# Substitutions in a nanobody directed at a ribonuclease P protein

The target was the ribonuclease P protein component from Bacteroidota.

Target sequence: MTSRATFKRKEKLKSRKTIQKLFNEGKSFSNFPIKAIYLPVEKQDFALKAGFAVSSKNFKKAVERNRVKRLMRESYRVQKNYLSEQLISTGQQLVVFFIYTSKELPDYHQVFQQMQIVLERIGKAIAAK

Starting nanobody, numbered sequentially along the chain: QVKLEESGGGSVQAGGSLRLSCAASGHTSSSISMGWFRQVPGKEREGVARIIDLIEFKWYADSVRDRFTISQDNAKNTVYLQMNSLKLEDTAIYYCTLLVIVSNGDVPLKRVWGQGTQVTVSS

Backbone model:
Amino acid sequence: MTSRATFKRKEKLKSRKTIQKLFNEGKSFSNFPIKAIYLPVEKQDFALKAGFAVSSKNFKKAVERNRVKRLMRESYRVQKNYLSEQLISTGQQLVVFFIYTSKELPDYHQVFQQMQIVLERIGKAIAAK
Amino acid sequence: QVKLEESGGGSVQAGGSLRLSCAASGHTSSSISMGWFRQVPGKEREGVARIIDLIEFKWYADSVRDRFTISQDNAKNTVYLQMNSLKLEDTAIYYCTLLVIVSNGDVPLKRVWGQGTQVTVSS
Repeated sequence: MTSRATFKRKEKLKSRKTIQKLFNEGKSFSNFPIKAIYLPVEKQDFALKAGFAVSSKNFKKAVERNRVKRLMRESYRVQKNYLSEQLISTGQQLVVFFIYTSKELPDYHQVFQQMQIVLERIGKAIAAK
Repeated sequence: QVKLEESGGGSVQAGGSLRLSCAASGHTSSSISMGWFRQVPGKEREGVARIIDLIEFKWYADSVRDRFTISQDNAKNTVYLQMNSLKLEDTAIYYCTLLVIVSNGDVPLKRVWGQGTQVTVSS
């Protein structure tokens, strides 16, 4: 039985203390239309936890914000396992927040390509220590 | 260049209230978070309250949680700290702070500090 890519409750970044630490101590970079803030953490119940943000200033309609969030989560969901497996193999744990920074509704293909680049860059940064 | 201007500090009796304001001006487009720290002379600066509007997140230090309220103007360049039921131990210099994402590179978030405003609580 092959596993399929999922994004379950334990993979979601929801801890208020951890979010606070991420936005104090995290490292960041931009890969338009995605900014990422990430932080290696000490022991947590899953190797990789993620959160997603879309500004209400950029998208006034909730339908649009939910669409953008869904596209980001989907692109992450299907690509995250490479990074998760790397973290497990090295005994590391990571939290990350992805921020959509364009004012235009995304093309899924663009989001997918840029999420891939973002995840690869995080993996390289963590491997280099 | 970003500039932070605090106002609203002063002296107040214990049990009283003050409202601090902090206006950010200049190049604020990469701002991710605004907040307040405080420092008692001779001690380390400590976090008081924080808002990350992008994710609808507010945080308060345990010592102030039910007494202080942080809010942000719709214009997004001004943050407020409503301080109620003030205690002697709230006497400190209060600093506004702003976090920005630095474009390019894999670098820490950059923190910008205000000049500070004195809050003095007396019995």

All structures and binding outcomes described here came from computation, not from experiment.

## Round 1: Isoleucine 32 to phenylalanine

The starting design served as the first reference. Its Ile32, in the first binding loop (CDR1), lay against target Phe23 and was changed to phenylalanine. In the mutant, predicted target binding was greatly diminished.

The new ring still met Phe23, but binder Arg50 lost its packing and backbone hydrogen bond to that residue. The larger side chain probably crowded its neighbor.

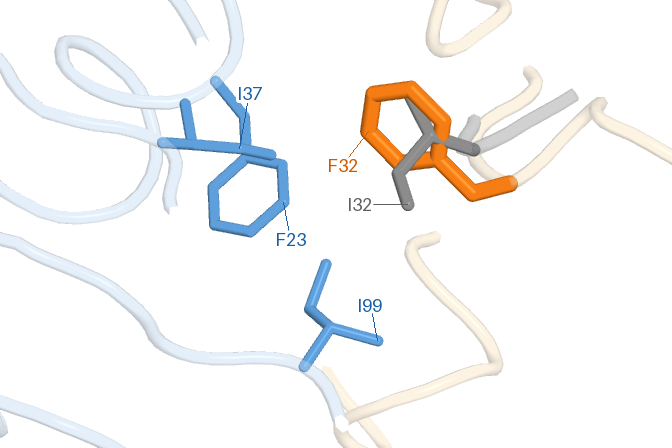
Isoleucine 32 (gray) to phenylalanine (orange), with target Phe23, Ile37 and Ile99 in blue. The close-ups each come from a single predicted structure, whose polar contacts are dashed; a bond that most other predictions lack is treated as absent in the text.

## Round 2: Tryptophan 59 to lysine

Binder Trp59, in CDR2, rested on target Gln20. Its replacement by lysine was predicted to be highly unfavorable for binding.

The complex could no longer be modelled with confidence. A flexible lysine may have been a poor substitute for the broad ring, particularly with the like charge of target Arg16 nearby.

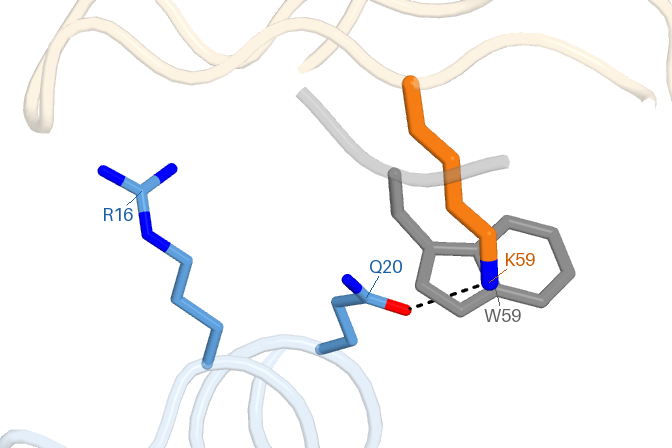
Tryptophan 59 to lysine, with target Arg16 and Gln20.

## Round 3: Aspartate 106 to valine

In CDR3, binder Asp106 contacted target Phe29 and Tyr38 and formed a hydrogen bond with the latter. Substituting valine was a predicted loss for binding.

Valine kept both aromatic contacts without the hydrogen bond, while the backbone of binder Val107 gained a bond to target Ser28. These contacts did not settle the cause; a branched side chain may have suited the loop's shape poorly.

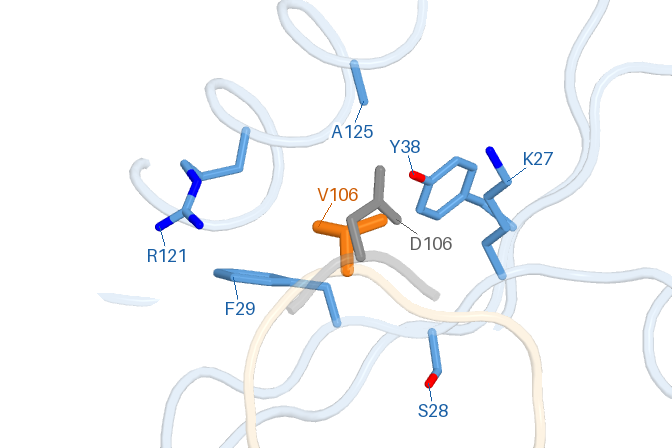
Aspartate 106 to valine, with target residues including Phe29 and Tyr38.

## Round 4: Aspartate 53 to glutamate

Binder Asp53, a CDR2 residue with no lasting target contact, was lengthened to glutamate. Predicted target binding was preserved, and the reference stayed unchanged.

Glutamate only grazed target Ser56. Keeping the same charge at the edge of the interface presumably altered little.

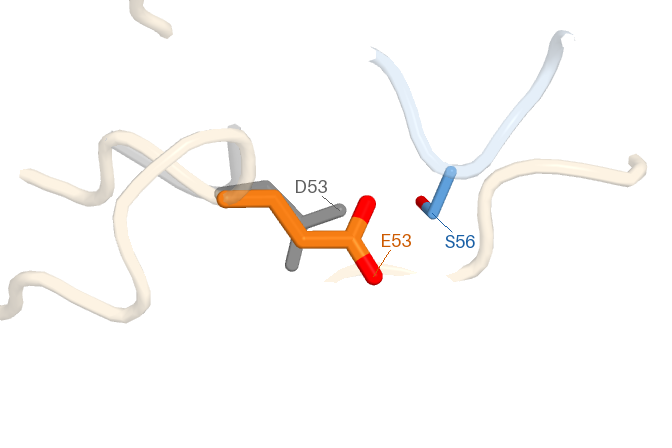
Aspartate 53 to glutamate, with target Ser56.

## Round 5: Valine 102 to histidine

Binder Val102, in CDR3, made only glancing contact with target Ser28. Histidine in its place was computed to be unfavorable for binding.

Histidine touched Ser28 just as lightly, so the contacts did not explain the decline.

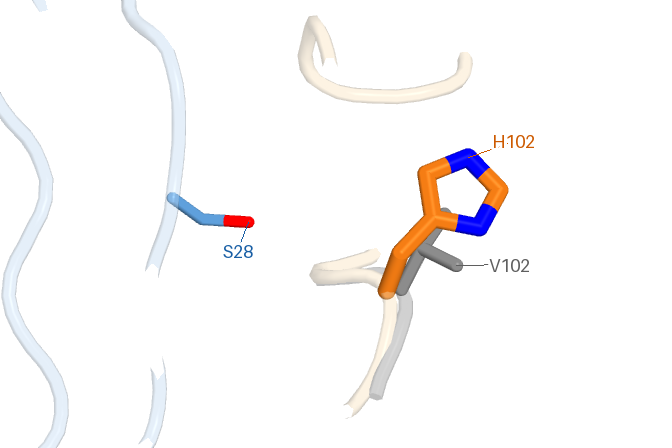
Valine 102 to histidine, with target Ser28.

## Round 6: Leucine 54 to isoleucine

Binder Leu54, in CDR2, sat against target Ala53, Ser55 and Ile99. The substitution to isoleucine was predicted to be binding-neutral and was not carried forward.

Isoleucine met the same residues, suggesting that this surface accepted either branching pattern in a hydrophobic side chain of this size.

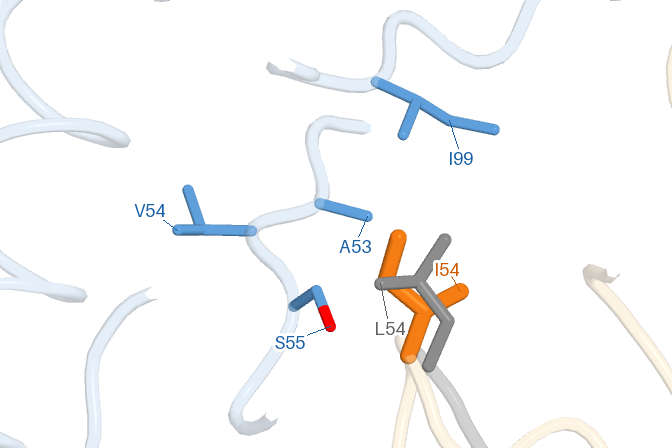
Leucine 54 to isoleucine, with target Ala53, Val54, Ser55 and Ile99.

## Round 7: Arginine 50 to histidine

Binder Arg50, in CDR2, packed against target Gln20 and Phe23 and hydrogen-bonded to both backbones, as well as to the side chains of target Gln20 and Asn24. In the histidine mutant, predicted target binding was sharply diminished.

No reliable binding arrangement emerged. Histidine probably lacked the reach and the multiple hydrogen-bond donors that let arginine engage this target helix.

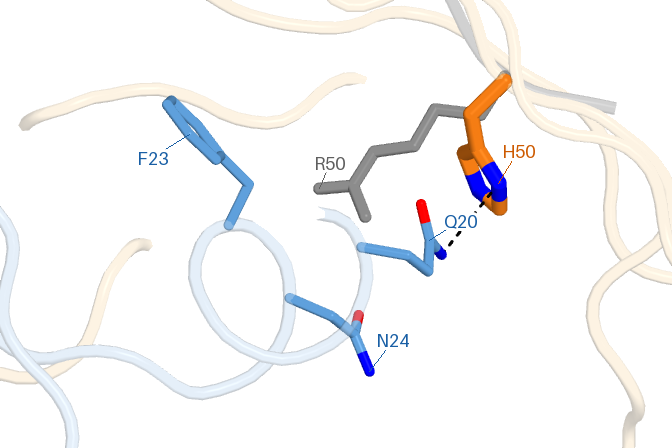
Arginine 50 to histidine, with target Gln20, Phe23 and Asn24.

## Round 8: Isoleucine 55 to serine

Binder Ile55, in CDR2, nestled against target Phe23 and Phe97. Serine here was predicted to be very unfavorable for binding.

The nanobody's placement became uncertain. A small polar side chain would likely have left the two aromatic rings without their hydrophobic partner.

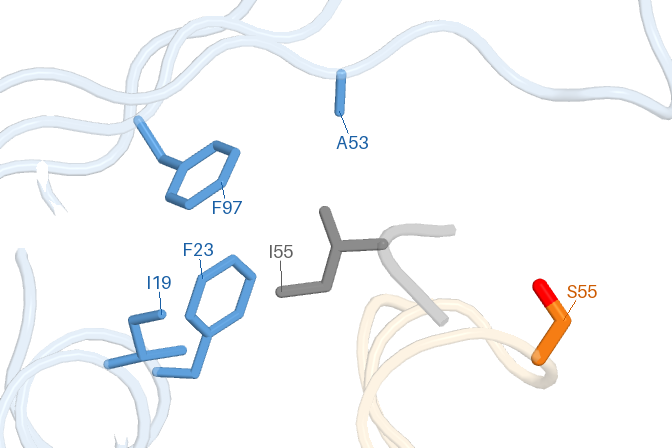
Isoleucine 55 to serine, laid onto the earlier design's pose, with target Ile19, Phe23, Ala53 and Phe97.

## Round 9: Arginine 50 to isoleucine

Binder Arg50, which linked target Gln20, Phe23 and Asn24, was changed to isoleucine. The substitution was a computed loss for binding.

Isoleucine retained only the packing against Gln20, and binder Leu109 traded its packing on target Ile37 for target Gly26. A hydrocarbon side chain apparently could not make up for arginine's hydrogen bonds.

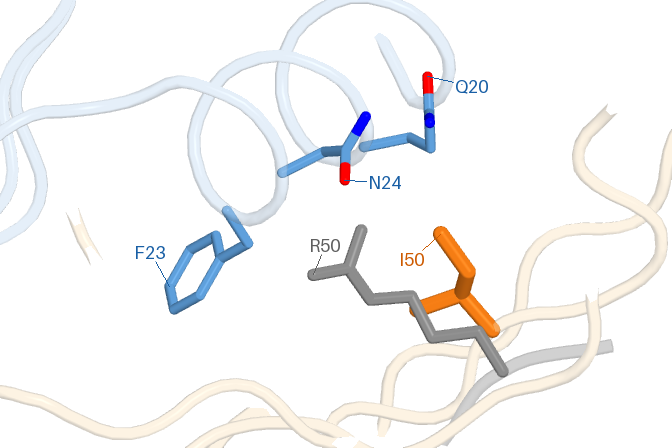
Arginine 50 to isoleucine, with target Gln20, Phe23 and Asn24.

## Round 10: Aspartate 106 to proline

Binder Asp106, lying against target Phe29 and Tyr38 and hydrogen-bonded to the tyrosine, was replaced by proline. Predicted target binding was enhanced, and this mutant became the reference.

Proline kept both aromatic contacts. Elsewhere, binder Ile101 reached target Phe29, and the backbones of binder Ser29 and Gly105 bonded to target Lys35 and Arg121, respectively. The hydrogen bond to Tyr38 disappeared, as did one from binder Arg111 to target Asn24. Since valine had also packed against both rings, proline's advantage probably lay in holding the loop in a suitable shape.

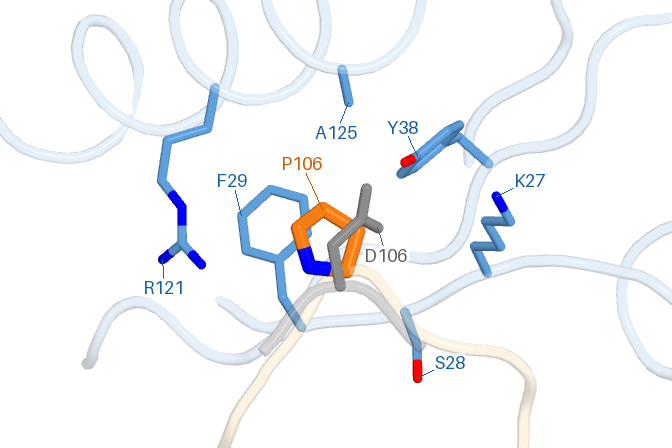
Aspartate 106 to proline, with target residues including Phe29, Tyr38 and Arg121.

## Round 11: Arginine 50 to valine

In the new reference, binder Arg50 still bonded to target Gln20, Phe23 and Asn24. Valine at this position was predicted to be unfavorable for binding.

Valine made no persistent target contact. Binder Arg111 regained its bond to Asn24, but binder Ser29 and Asn77 lost theirs to target Lys35 and Lys57. Once more, arginine's length and donor groups seemed to matter.

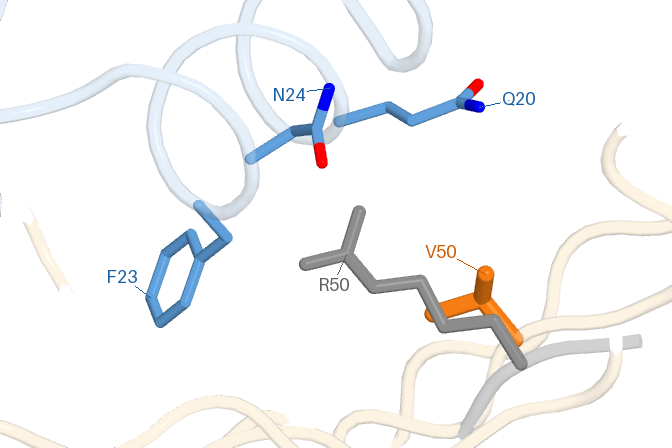
Arginine 50 to valine, with target Gln20, Phe23 and Asn24.

## Round 12: Arginine 111 to glutamine

Binder Arg111, in CDR3, only brushed target Asn24 in the reference. Changing it to glutamine was a large predicted loss for binding.

Glutamine held no stable contact. Despite some added packing elsewhere, binder Arg50 lost its bonds to the backbones of target Gln20 and Phe23, and binder Ser29 its bond to target Lys35. Arg111 may therefore have supported the interface indirectly.

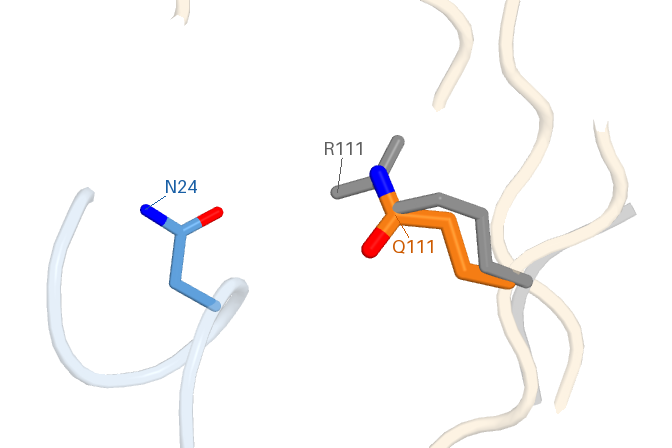
Arginine 111 to glutamine, with target Asn24.

## Round 13: Proline 106 to tyrosine

Binder Pro106, seated against target Phe29 and Tyr38, was exchanged for tyrosine. In the mutant, computed target binding was greatly diminished.

The prediction gave no dependable structure for the complex. Tyrosine both released proline's backbone constraint and added bulk, either of which could have unsettled the loop.

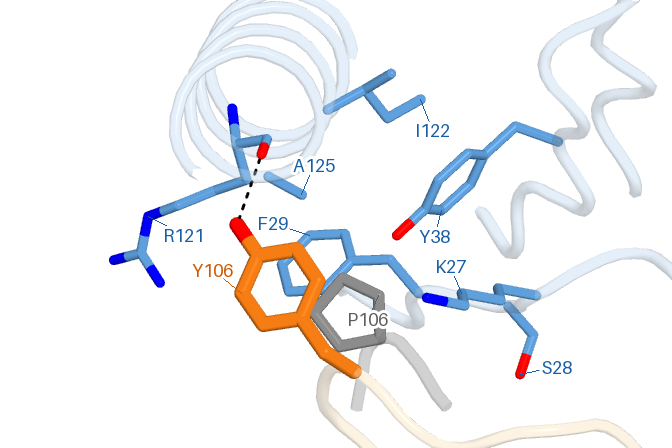
Proline 106 to tyrosine, with target residues including Phe29, Tyr38 and Ala125.

## Round 14: Isoleucine 101 to leucine

Binder Ile101, in CDR3, lay across the target's strands at Ser28, Phe29, Lys35 and Ile37. Leucine here was modelled as unfavorable for binding.

Of these partners, leucine kept only Lys35 and Ile37. Binder Leu54 and Val102 gained contacts, while binder Ser29 and Asn77 lost hydrogen bonds. Because the two side chains are isomers, shape was the likely cause.

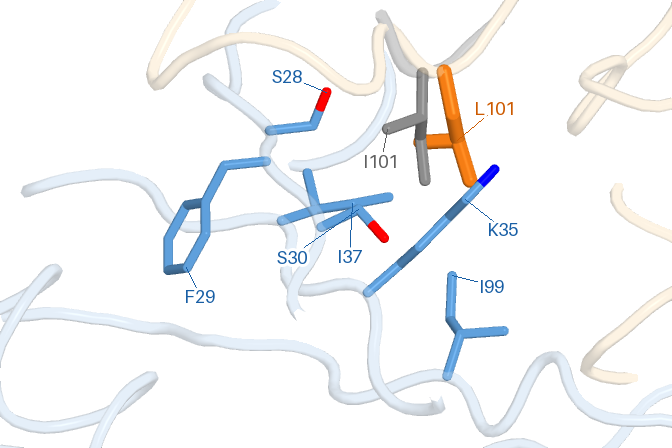
Isoleucine 101 to leucine, with target residues including Ser28, Phe29, Lys35 and Ile37.

## Round 15: Tryptophan 59 to glutamate

Binder Trp59, which covered target Gln20, was changed to glutamate. This was a predicted loss for binding.

Glutamate still touched Gln20, but binder Arg50 lost its bonds to that side chain and to the backbone of target Phe23. Binder Ser29 also lost its bond to target Lys35. With both lysine and glutamate faring worse, the ring itself appeared useful, perhaps in positioning Arg50.

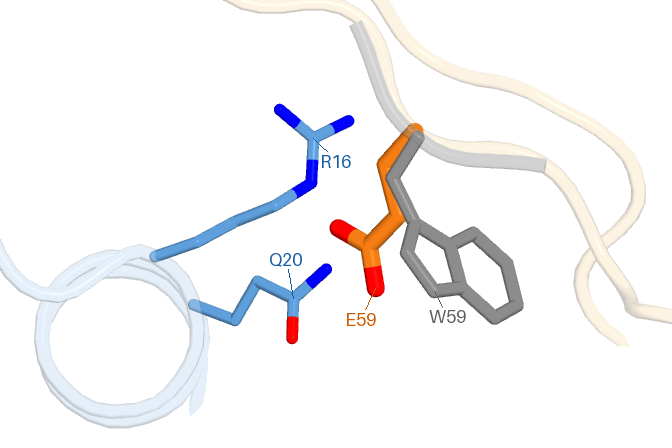
Tryptophan 59 to glutamate, with target Arg16 and Gln20.

## Round 16: Isoleucine 101 to aspartate

Binder Ile101, in contact with target Ser28, Phe29, Lys35 and Ile37, was replaced by aspartate. The substitution was predicted to be strongly unfavorable for binding.

Aspartate formed a hydrogen bond with Ser28 and a salt bridge with Lys35, but no longer packed against Phe29 or Ile37. Binder Arg50 also lost its packing on target Phe23. The polar gains probably could not repay the lost hydrophobic contact and the cost of stripping water from a charge.

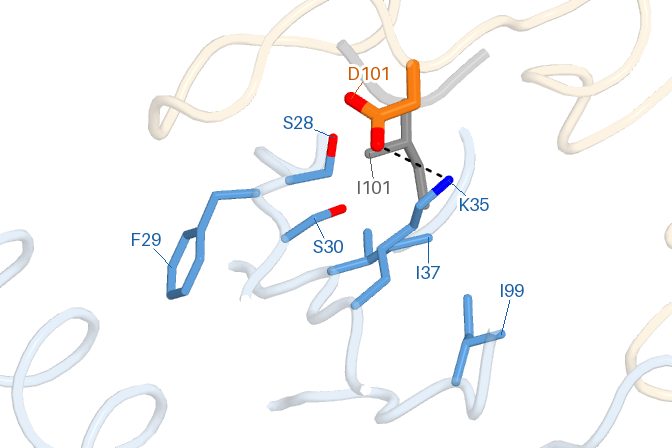
Isoleucine 101 to aspartate, with target residues including Ser28, Phe29, Lys35 and Ile37.

## Round 17: Glycine 105 to glutamate

Binder Gly105, in CDR3, bonded through its backbone to target Arg121. In the glutamate mutant, predicted target binding was enhanced, and this design, which retained Pro106, became the reference.

Glutamate itself only skimmed target Ser28, Phe29 and Arg121. However, binder Ser103 gained a backbone pairing with target Ser30, the backbone of binder Ile101 bonded to target Lys35, and binder Leu99 reached target Phe23. Binder Ser29 lost its bond to Lys35, and binder Ile55 its contact with Phe23. The benefit seemed to come from a resettling of the loop, as no salt bridge appeared.

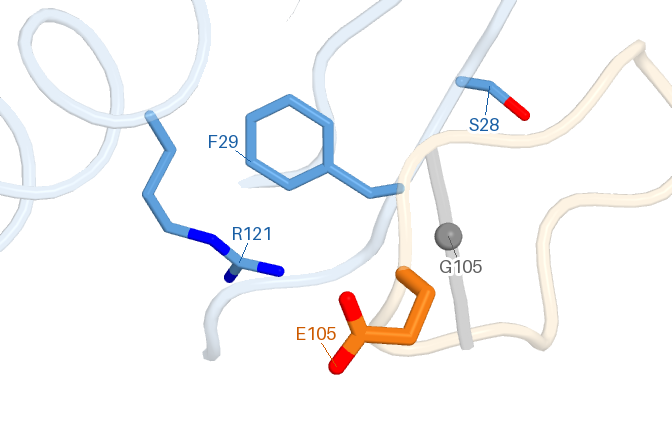
Glycine 105 to glutamate, with target Ser28, Phe29 and Arg121.

## Round 18: Isoleucine 101 to leucine, alongside Glu105

Binder Ile101 now added a backbone bond with target Lys35 to its packing against target Ser28, Phe29, Lys35 and Ile37. In this setting, leucine was computed to be unfavorable for binding.

Leucine reached target Ser30 but gave up Ile37 and the backbone bond. At target Phe23, binder Ile55 regained contact while binder Arg50 and Leu99 lost it. Isoleucine's branching apparently fitted better in both backgrounds.

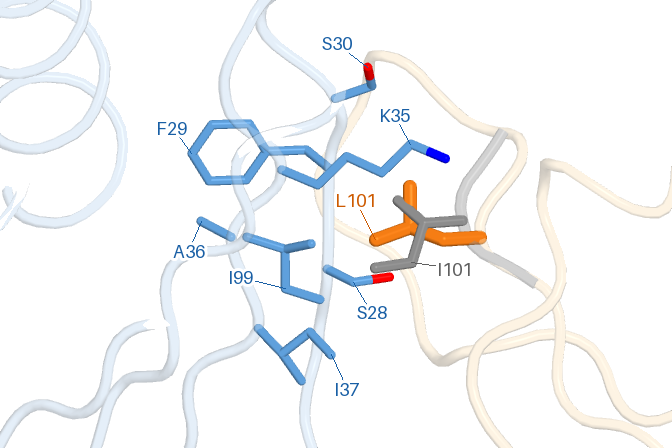
Isoleucine 101 to leucine, with target residues including Phe29, Ser30, Lys35 and Ile37.

## The design with Glu105 and Pro106

The best design combined aspartate 106 to proline with glycine 105 to glutamate. Its predicted binding was far better than that of the starting nanobody, and its interface was modelled with confidence.

Final sequence: QVKLEESGGGSVQAGGSLRLSCAASGHTSSSISMGWFRQVPGKEREGVARIIDLIEFKWYADSVRDRFTISQDNAKNTVYLQMNSLKLEDTAIYYCTLLVIVSNEPVPLKRVWGQGTQVTVSS

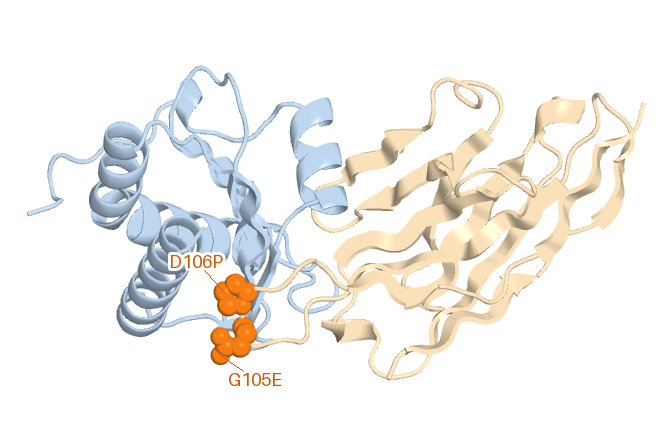
The final complex, with the target in pale blue, the binder in pale orange, and binder Glu105 and Pro106 as orange spheres.

## What this target wanted from a binder

Along the target helix bearing Gln20, Phe23 and Asn24, the predictions favored a long hydrogen-bond donor, binder Arg50, accompanied by the broad ring of Trp59. Hydrophobic binder residues Ile32, Ile52, Leu99 and Leu109 surrounded target Phe23. Binder Ile55 met target Phe97, binder Phe57 met target Arg16 and Ile19, and binder position 54 accepted leucine or isoleucine.

Along the target strands, the predictions favored isoleucine at binder position 101, glutamate at 105 and proline at 106. In this loop, the backbones of binder Ser103, Val107 and Leu109 paired with target Ser30, Ser28 and Gly26, respectively.

The predictions argued against aromatic bulk at binder positions 32 and 106, shorter side chains at 50, serine at 55, charged residues at 59, and leucine or aspartate at 101. They also favored keeping binder Val102 and Arg111: slight contact with the target did not mean that a residue could be freely replaced.